# Exploring a minibinder for an Rrf2 regulator, side chain by side chain

The target is an Rrf2 family transcriptional regulator from Paenibacillaceae. The site of interest combines two helices with a pair of strands joined by a glycine-rich loop, and the binder is a helical miniprotein of 63 residues.

Target sequence: MSVADKGIDFGPPHFKIALHALARLARNNSITSSAVIAGQVDSHATFLRRVLQALTLAGIVESRGGREGGYLLKKSASLLTLGEIYEAVHPGRRSCCGGEAFKAPSSECGEASVLLDQELERILHEAESNTIQFLNQFTLDQVMCRIPFFKERA

Starting binder: GLSDEEWEEWKKDHRELMEEYAPYLGPQFQAFKDAYEAAGDDEEAFDRLWREFNAAVLAAQNQ

Modelled complex:
Amino acid sequence: MSVADKGIDFGPPHFKIALHALARLARNNSITSSAVIAGQVDSHATFLRRVLQALTLAGIVESRGGREGGYLLKKSASLLTLGEIYEAVHPGRRSCCGGEAFKAPSSECGEASVLLDQELERILHEAESNTIQFLNQFTLDQVMCRIPFFKERA
Amino acid sequence: GLSDEEWEEWKKDHRELMEEYAPYLGPQFQAFKDAYEAAGDDEEAFDRLWREFNAAVLAAQNQ
Repeated sequence: MSVADKGIDFGPPHFKIALHALARLARNNSITSSAVIAGQVDSHATFLRRVLQALTLAGIVESRGGREGGYLLKKSASLLTLGEIYEAVHPGRRSCCGGEAFKAPSSECGEASVLLDQELERILHEAESNTIQFLNQFTLDQVMCRIPFFKERA
Repeated sequence: GLSDEEWEEWKKDHRELMEEYAPYLGPQFQAFKDAYEAAGDDEEAFDRLWREFNAAVLAAQNQ
């Protein structure tokens, strides 16, 4: 809820914080600790660490350990799309560890519920794919260039 | 560089993050935890372990 005091959240909180963090990393153009980033984006440290980890695993940022460590944008802001950022922080991974199961009744209603859930999942996956495709039309650089603070040199 | 206090906070943050992935890593989690504790002040070891940890998480997520 790091952005709850800023009004209506139109997207997943992870995506908004990721965008803010990445814009700061691109502007800084240097290794920046998670503590510094948290102060810059006014976010709770735990929430930010989860976002930065997701970005690291997606290959969008590089994470270095040690006292001189931190995060660095691994991809040029001109090549990094909003769709890639969205995919990196959205929990919609298809990997199911088998722990999440739709518990269906043992009757024909149970079978229909499973099939309905499958059809819904197919539709939602297609909707998410379309959302990602739309977001891929925008790069981080394009967004930053429209905002004076972010188009300034590091 | 980080002050001693900032360095301890960094280690705490990364340990907490590592613990979020414990269910996926199983026995590997304890090995990483032990290795991080054994690294002491060796910053290059921390960097290597962090990269190895991320690679292990990625591999587990693809299961």

On the target, the helical part of the site includes S34, A35, T46, R49, R50, Q53 and L57, while the strands and loop run from S63 to Y71.

Every structure and binding effect here is computed rather than measured. All substitutions are in the binder, and each design is built from and compared with the best so far, called the working design.

## Q28->E

Q28 sits in the binder's second helix. The starting design has no reliable placement on the target, so its contacts are unknown. Would Q28->E loosen the predicted grip?

No, it stays about the same. E28 finds no lasting partner on the target, and Q28 is kept.

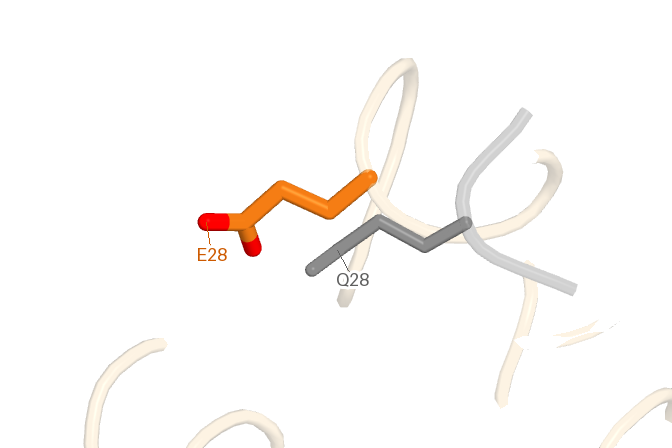
Q28->E, with no target residue near enough to draw; close-ups show the old side chain in gray, the new in orange and target residues in blue. The close-ups each come from a single predicted structure, whose polar contacts are dashed; the discussion ignores those that don't recur across predictions.

## W50->Q

W50, in the third helix, likewise has no contacts we can trust. Is the W50->Q variant predicted to be the better binder?

Yes, by a wide margin, and it becomes the working design. Q50 only grazes target Q53, S63 and G65. The gain may come from removing a bulky ring that kept the helix from settling against this polar patch.

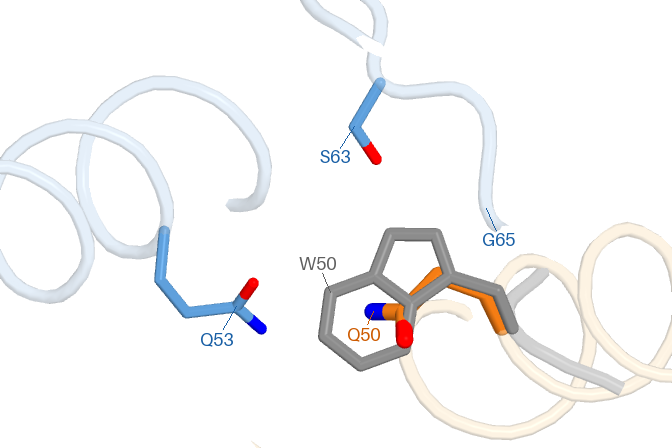
W50->Q beside target Q53, S63 and G65.

## Y24->E

Y24, in the first helix, hydrogen bonds to target R94. Does Y24->E improve predicted binding?

No, it makes it worse. Although glutamate could in principle pair with arginine, E24 holds no contact. The binder shifts, W10 leaves target R49, and D13 loses target T46 and R50. The tyrosine may help position the whole helix, and it stays.

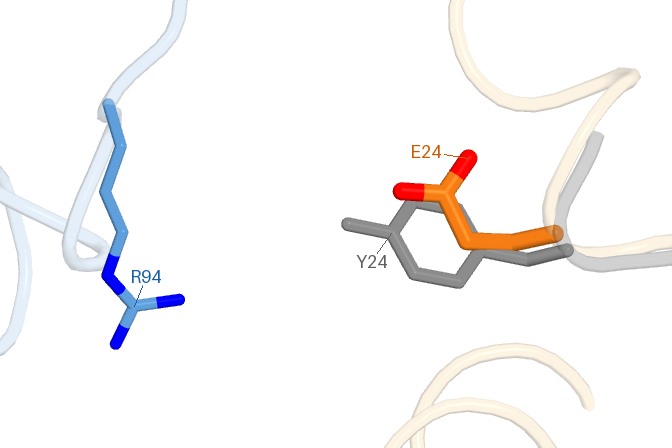
Y24->E with target R94.

## E43->D

E43, in the third helix, lies against target R67 and forms a salt bridge with it. Would E43->D cost the binder some of its modelled grip?

No, the grip is predicted to tighten, and D43 is carried forward. It rests against target G66 and R67 and hydrogen bonds to the R67 backbone, while binder L2 stops packing against R67. The shorter acid seems to suit the loop's main chain well enough to outweigh the lost salt bridge.

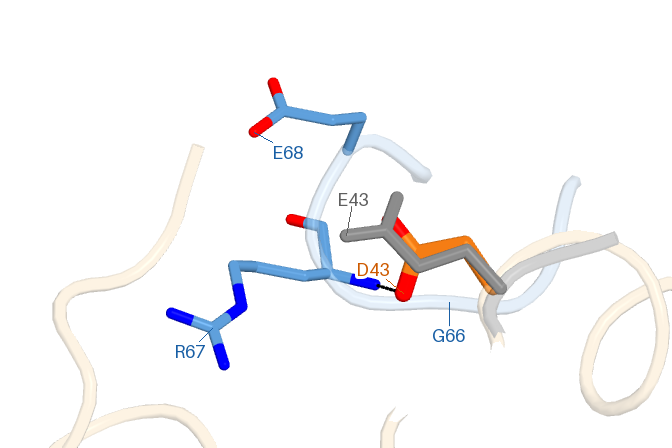
E43->D next to target G66, R67 and E68.

## Y21->S and F53->Y

Y21, in the first helix, leans on target Q53 and L57. Binder F53, in the third, just brushes target Q53. Is a variant with both Y21->S and F53->Y predicted to bind better?

No, far worse, and neither substitution is kept. The binder no longer has a dependable placement. Losing the ring that covers target L57 is a plausible cause, but this design cannot separate the two changes.

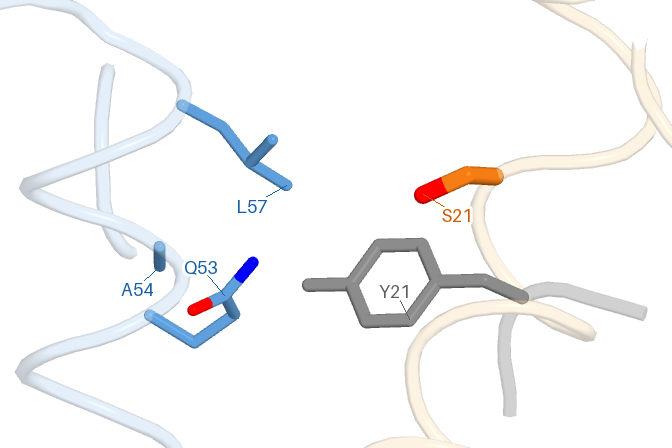
Y21->S with target Q53, A54 and L57.

## D43->S

D43 nestles against target G66 and R67 and bonds to the R67 backbone. Does D43->S improve binding in the model?

No, predicted binding weakens, so D43 remains. Serine keeps the hydrogen bond but loses the packing. That bond alone is apparently not enough, and aspartate's extra bulk or its charge near the arginine probably matters too.

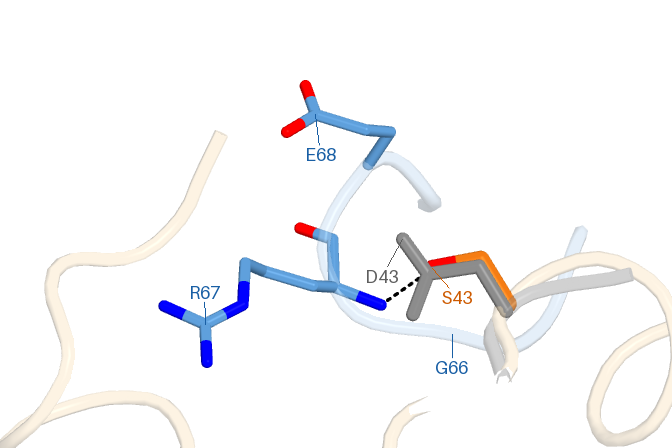
D43->S near target G66, R67 and E68.

## F53->M

Binder F53 makes only glancing contact with target Q53. Would the F53->M variant be expected to lose grip?

Yes, its predicted grip loosens, and F53 stays. M53 touches target Q53 just as lightly, and binder D43 even gains a bond to the target E68 backbone. The contacts don't explain the loss; perhaps the ring supports the binder's own fold.

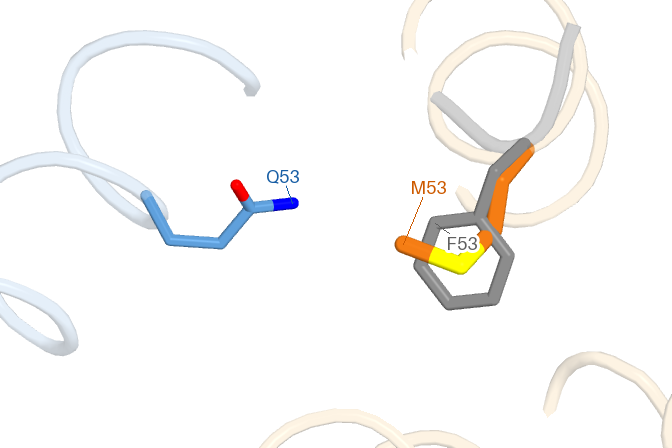
F53->M and target Q53.

## D47->M

D47, in the third helix, sits against target R64 and G65 and hydrogen bonds to the G65 backbone. Is D47->M predicted to make a better binder?

No, a much worse one, with no convincing placement on the target. Glycine leaves the backbone exposed, and a longer, greasy methionine probably cannot satisfy it as a compact carboxylate does. D47 is retained.

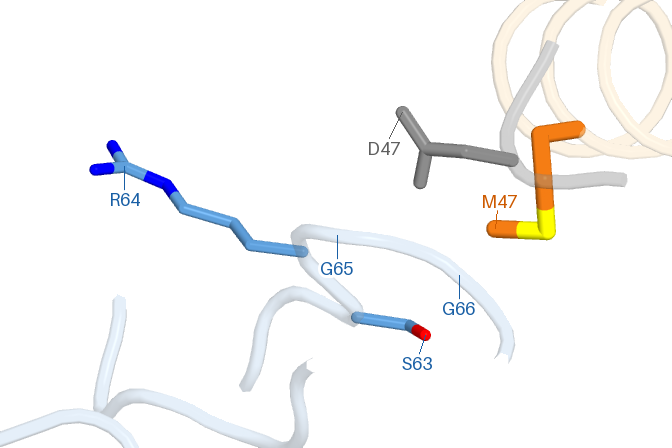
D47->M with target S63, R64, G65 and G66.

## E20->Q and F53->L

E20, in the first helix, packs against target R50 and forms a salt bridge with it, while binder F53 skims target Q53. Does combining E20->Q with F53->L improve predicted binding?

No, it makes it far worse, and both are dropped. The binder shifts: Q20 bonds to target Q53, and L53 has no stable contact. Binder E9 gains a salt bridge to target R49, but D47 loses its hold on target G65. Either substitution, or the pair, could be responsible.

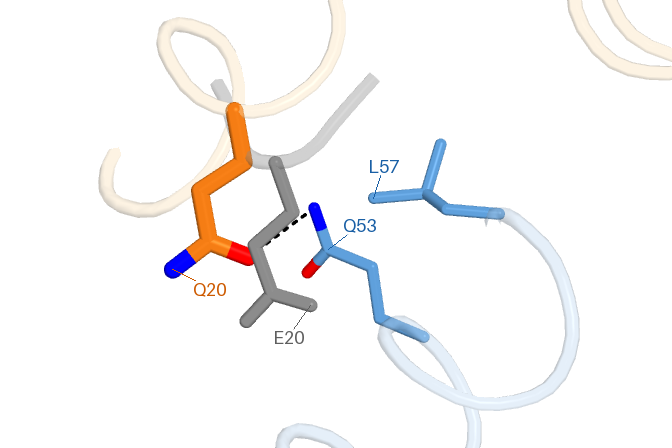
E20->Q with target Q53 and L57, the old binder laid onto the new pose.

## F53->Y

Binder F53 is still at the fringe of target Q53. Would F53->Y by itself loosen the computed grip?

Yes, so phenylalanine stays. Y53 makes the same faint contact, while binder F46 gains target G66 and binder L58 slips off target L57. The added hydroxyl may disturb how the third helix sits. The predicted loss is smaller than with the earlier pair, suggesting that Y21->S added to the damage there.

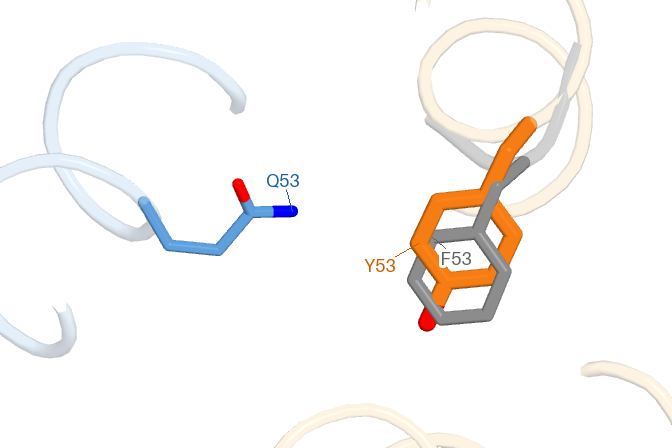
F53->Y beside target Q53.

## L2->Y

L2, in the binder's N-terminal loop, makes a backbone-to-backbone hydrogen bond with target R67. Is the L2->Y variant predicted to be the better binder?

Yes, and it becomes the working design. Y2 keeps that bond, packs against target S33 and R67, and hydrogen bonds to both the side chain and backbone of target S34. A ring with a polar tip seems well suited to bridging these two parts of the site.

Binder E6, W7 and W10 also gain contacts with target A35, G65 and Y71, respectively. Binder G1 loses its bond to target E68, and E20 its packing on target R50.

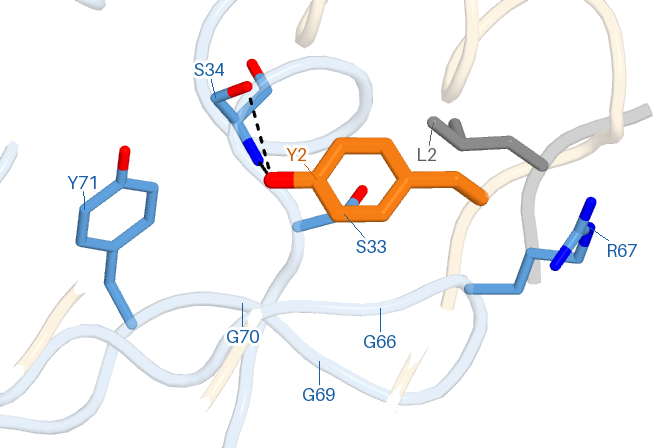
L2->Y among target S33, S34, R67 and Y71.

## Q50->S

Binder Q50 lightly touches target Q53 and S63. Does Q50->S improve modelled binding?

No, it makes it far worse, and Q50 is kept. S50 has no persistent target contact. Such light contacts hardly explain so large a drop, but size may matter: tryptophan seems too bulky here and serine too short, with glutamine fitting between them.

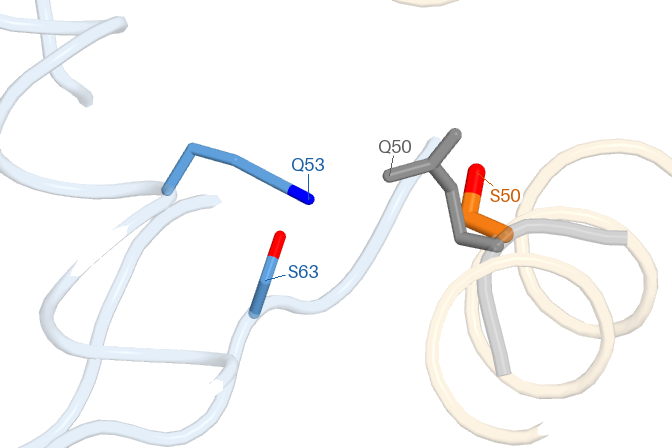
Q50->S with target Q53 and S63.

## Y2->L and R51->Q

Y2 links target S33, S34 and R67, while R51, in the third helix, has no regular partner on the target. Would Y2->L together with R51->Q loosen the predicted grip?

Yes, and the working design is unchanged. Q51 bonds to the target S63 backbone, and binder G1 regains target E68. L2, however, holds only target R67, and the contacts that E6, W7 and W10 gained with the tyrosine disappear. Since L2->Y helped on its own, reversing it is the likelier cause.

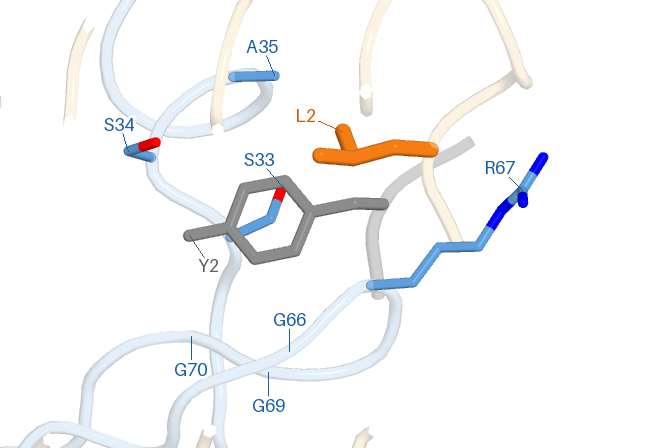
Y2->L near target S33, S34, A35 and R67.

## D47->S

D47 lies along target R64 and G65, bonded to the G65 backbone. Is the D47->S variant predicted to bind better?

No, worse, so D47 stays. Serine still touches target G65 but loses the hydrogen bond and the contact with R64. Taken with the methionine result, this suggests the position needs a short acid that can engage the backbone beside an arginine.

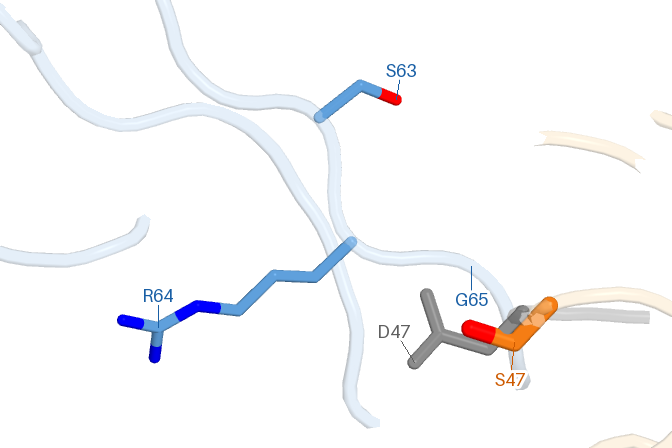
D47->S alongside target S63, R64 and G65.

## F46->N and R51->Q

Neither F46 nor R51, both in the third helix, keeps up a contact with the target. Does pairing F46->N with R51->Q improve predicted binding?

Yes, and both enter the working design. N46 grazes target G65 and G66, and Q51 bonds to the target S63 backbone. Binder Y2 gains target A35, D13 gains a salt bridge to target R50, and E20 packs on R50 again. In exchange, binder W7 loses target G65, W10 loses target Y71, and D41 loses a salt bridge to target R67.

Neutral amides may suit this exposed backbone better than a hydrophobic ring and a positive charge, though neither substitution can be credited alone.

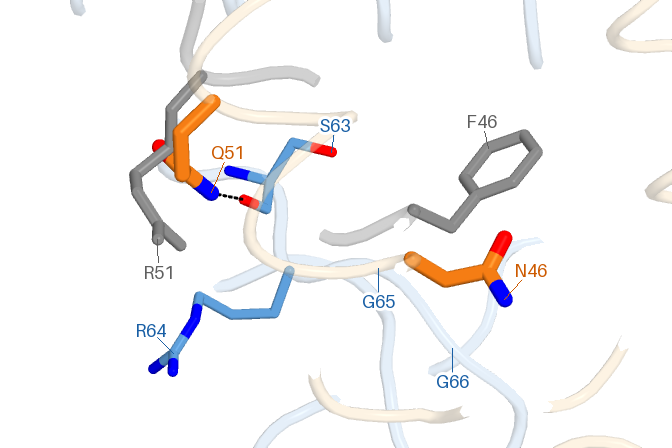
F46->N and R51->Q with target S63, R64, G65 and G66.

## E20->Q

E20 rests on target R50 and pairs with its charge. Would the E20->Q variant be expected to lose grip?

No, its predicted grip is about the same, and E20 is retained. Q20 barely reaches target R50, so this salt bridge looks dispensable, perhaps because binder D13 also pairs with that arginine. This points to F53->L, or the combination, as the earlier problem, although the working design has changed since.

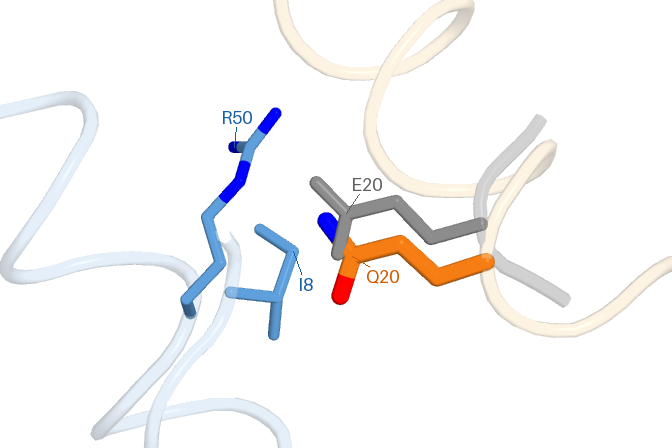
E20->Q with target I8 and R50.

## D13->Y

D13, in the first helix, packs on target T46 and forms salt bridges with target R49 and R50. Is D13->Y predicted to give the better binder?

No, a far worse one, and D13 stays. Y13 lies against target R49, but both salt bridges and the T46 contact are gone. A neutral ring is probably a poor replacement for a small acid serving two arginines.

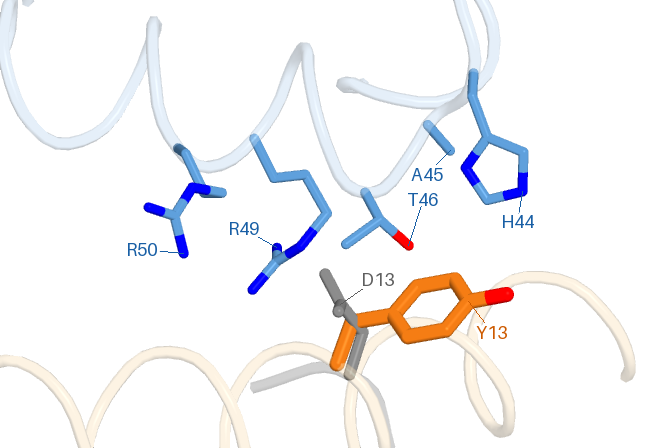
D13->Y near target T46, R49 and R50.

## E20->R

E20 again starts out packed against target R50 in a salt bridge. Does E20->R improve computed binding?

No, it makes it far worse and is not kept. The binder takes a different pose, with R20 bonding to the backbone of target E87 and H90. Since neutral glutamine is tolerated here, repulsion from target R50 is a likelier cause than the missing salt bridge.

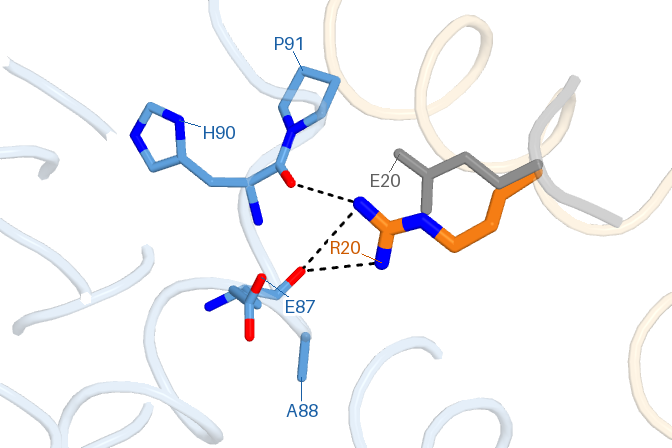
E20->R with target E87, A88, H90 and P91, the old binder laid onto the new pose.

## The final design

The best design overall carries L2->Y, E43->D, F46->N, W50->Q and R51->Q. It is predicted to bind far better than the start, with a confidently modelled interface.

Final binder: GYSDEEWEEWKKDHRELMEEYAPYLGPQFQAFKDAYEAAGDDDEANDRLQQEFNAAVLAAQNQ

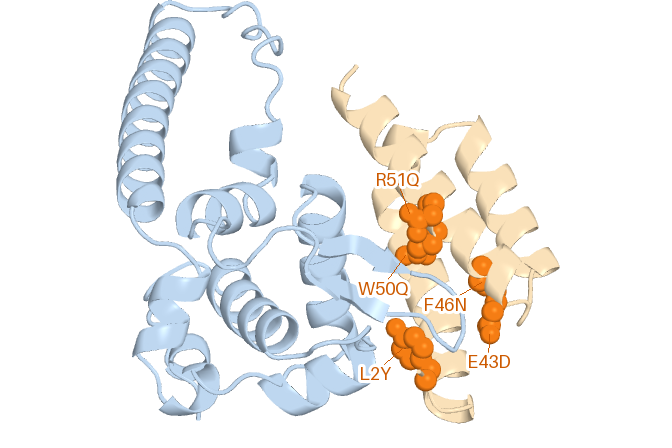
The final complex, with the target in pale blue, the binder in pale orange and side chains that differ from the start as orange spheres.

## What this target wants

Facing target R49 and R50, the predictions favor a small acid at binder position 13, flanked by W10 and L17 packing against the arginines. Position 20 accepts glutamate or glutamine. Binder Y21, V57 and L58 cover target L57, and N54 bonds to target Q53.

Along the target's S63 to R67 stretch, they favor polar side chains of the right length: aspartate at binder positions 43 and 47, and glutamine at 50. In the final model, D47 also forms a salt bridge with target R64, and Q50 bonds to target S63. Binder N46 and Q51 are favored as a pair. At position 2, tyrosine ties target S34 to R67.

The predictions argue against serine at binder positions 43, 47 and 50, tryptophan at 50, methionine at 47, tyrosine at 13, arginine at 20 and glutamate in place of Y24. They also favor leaving F53 alone, even though it hardly meets the target.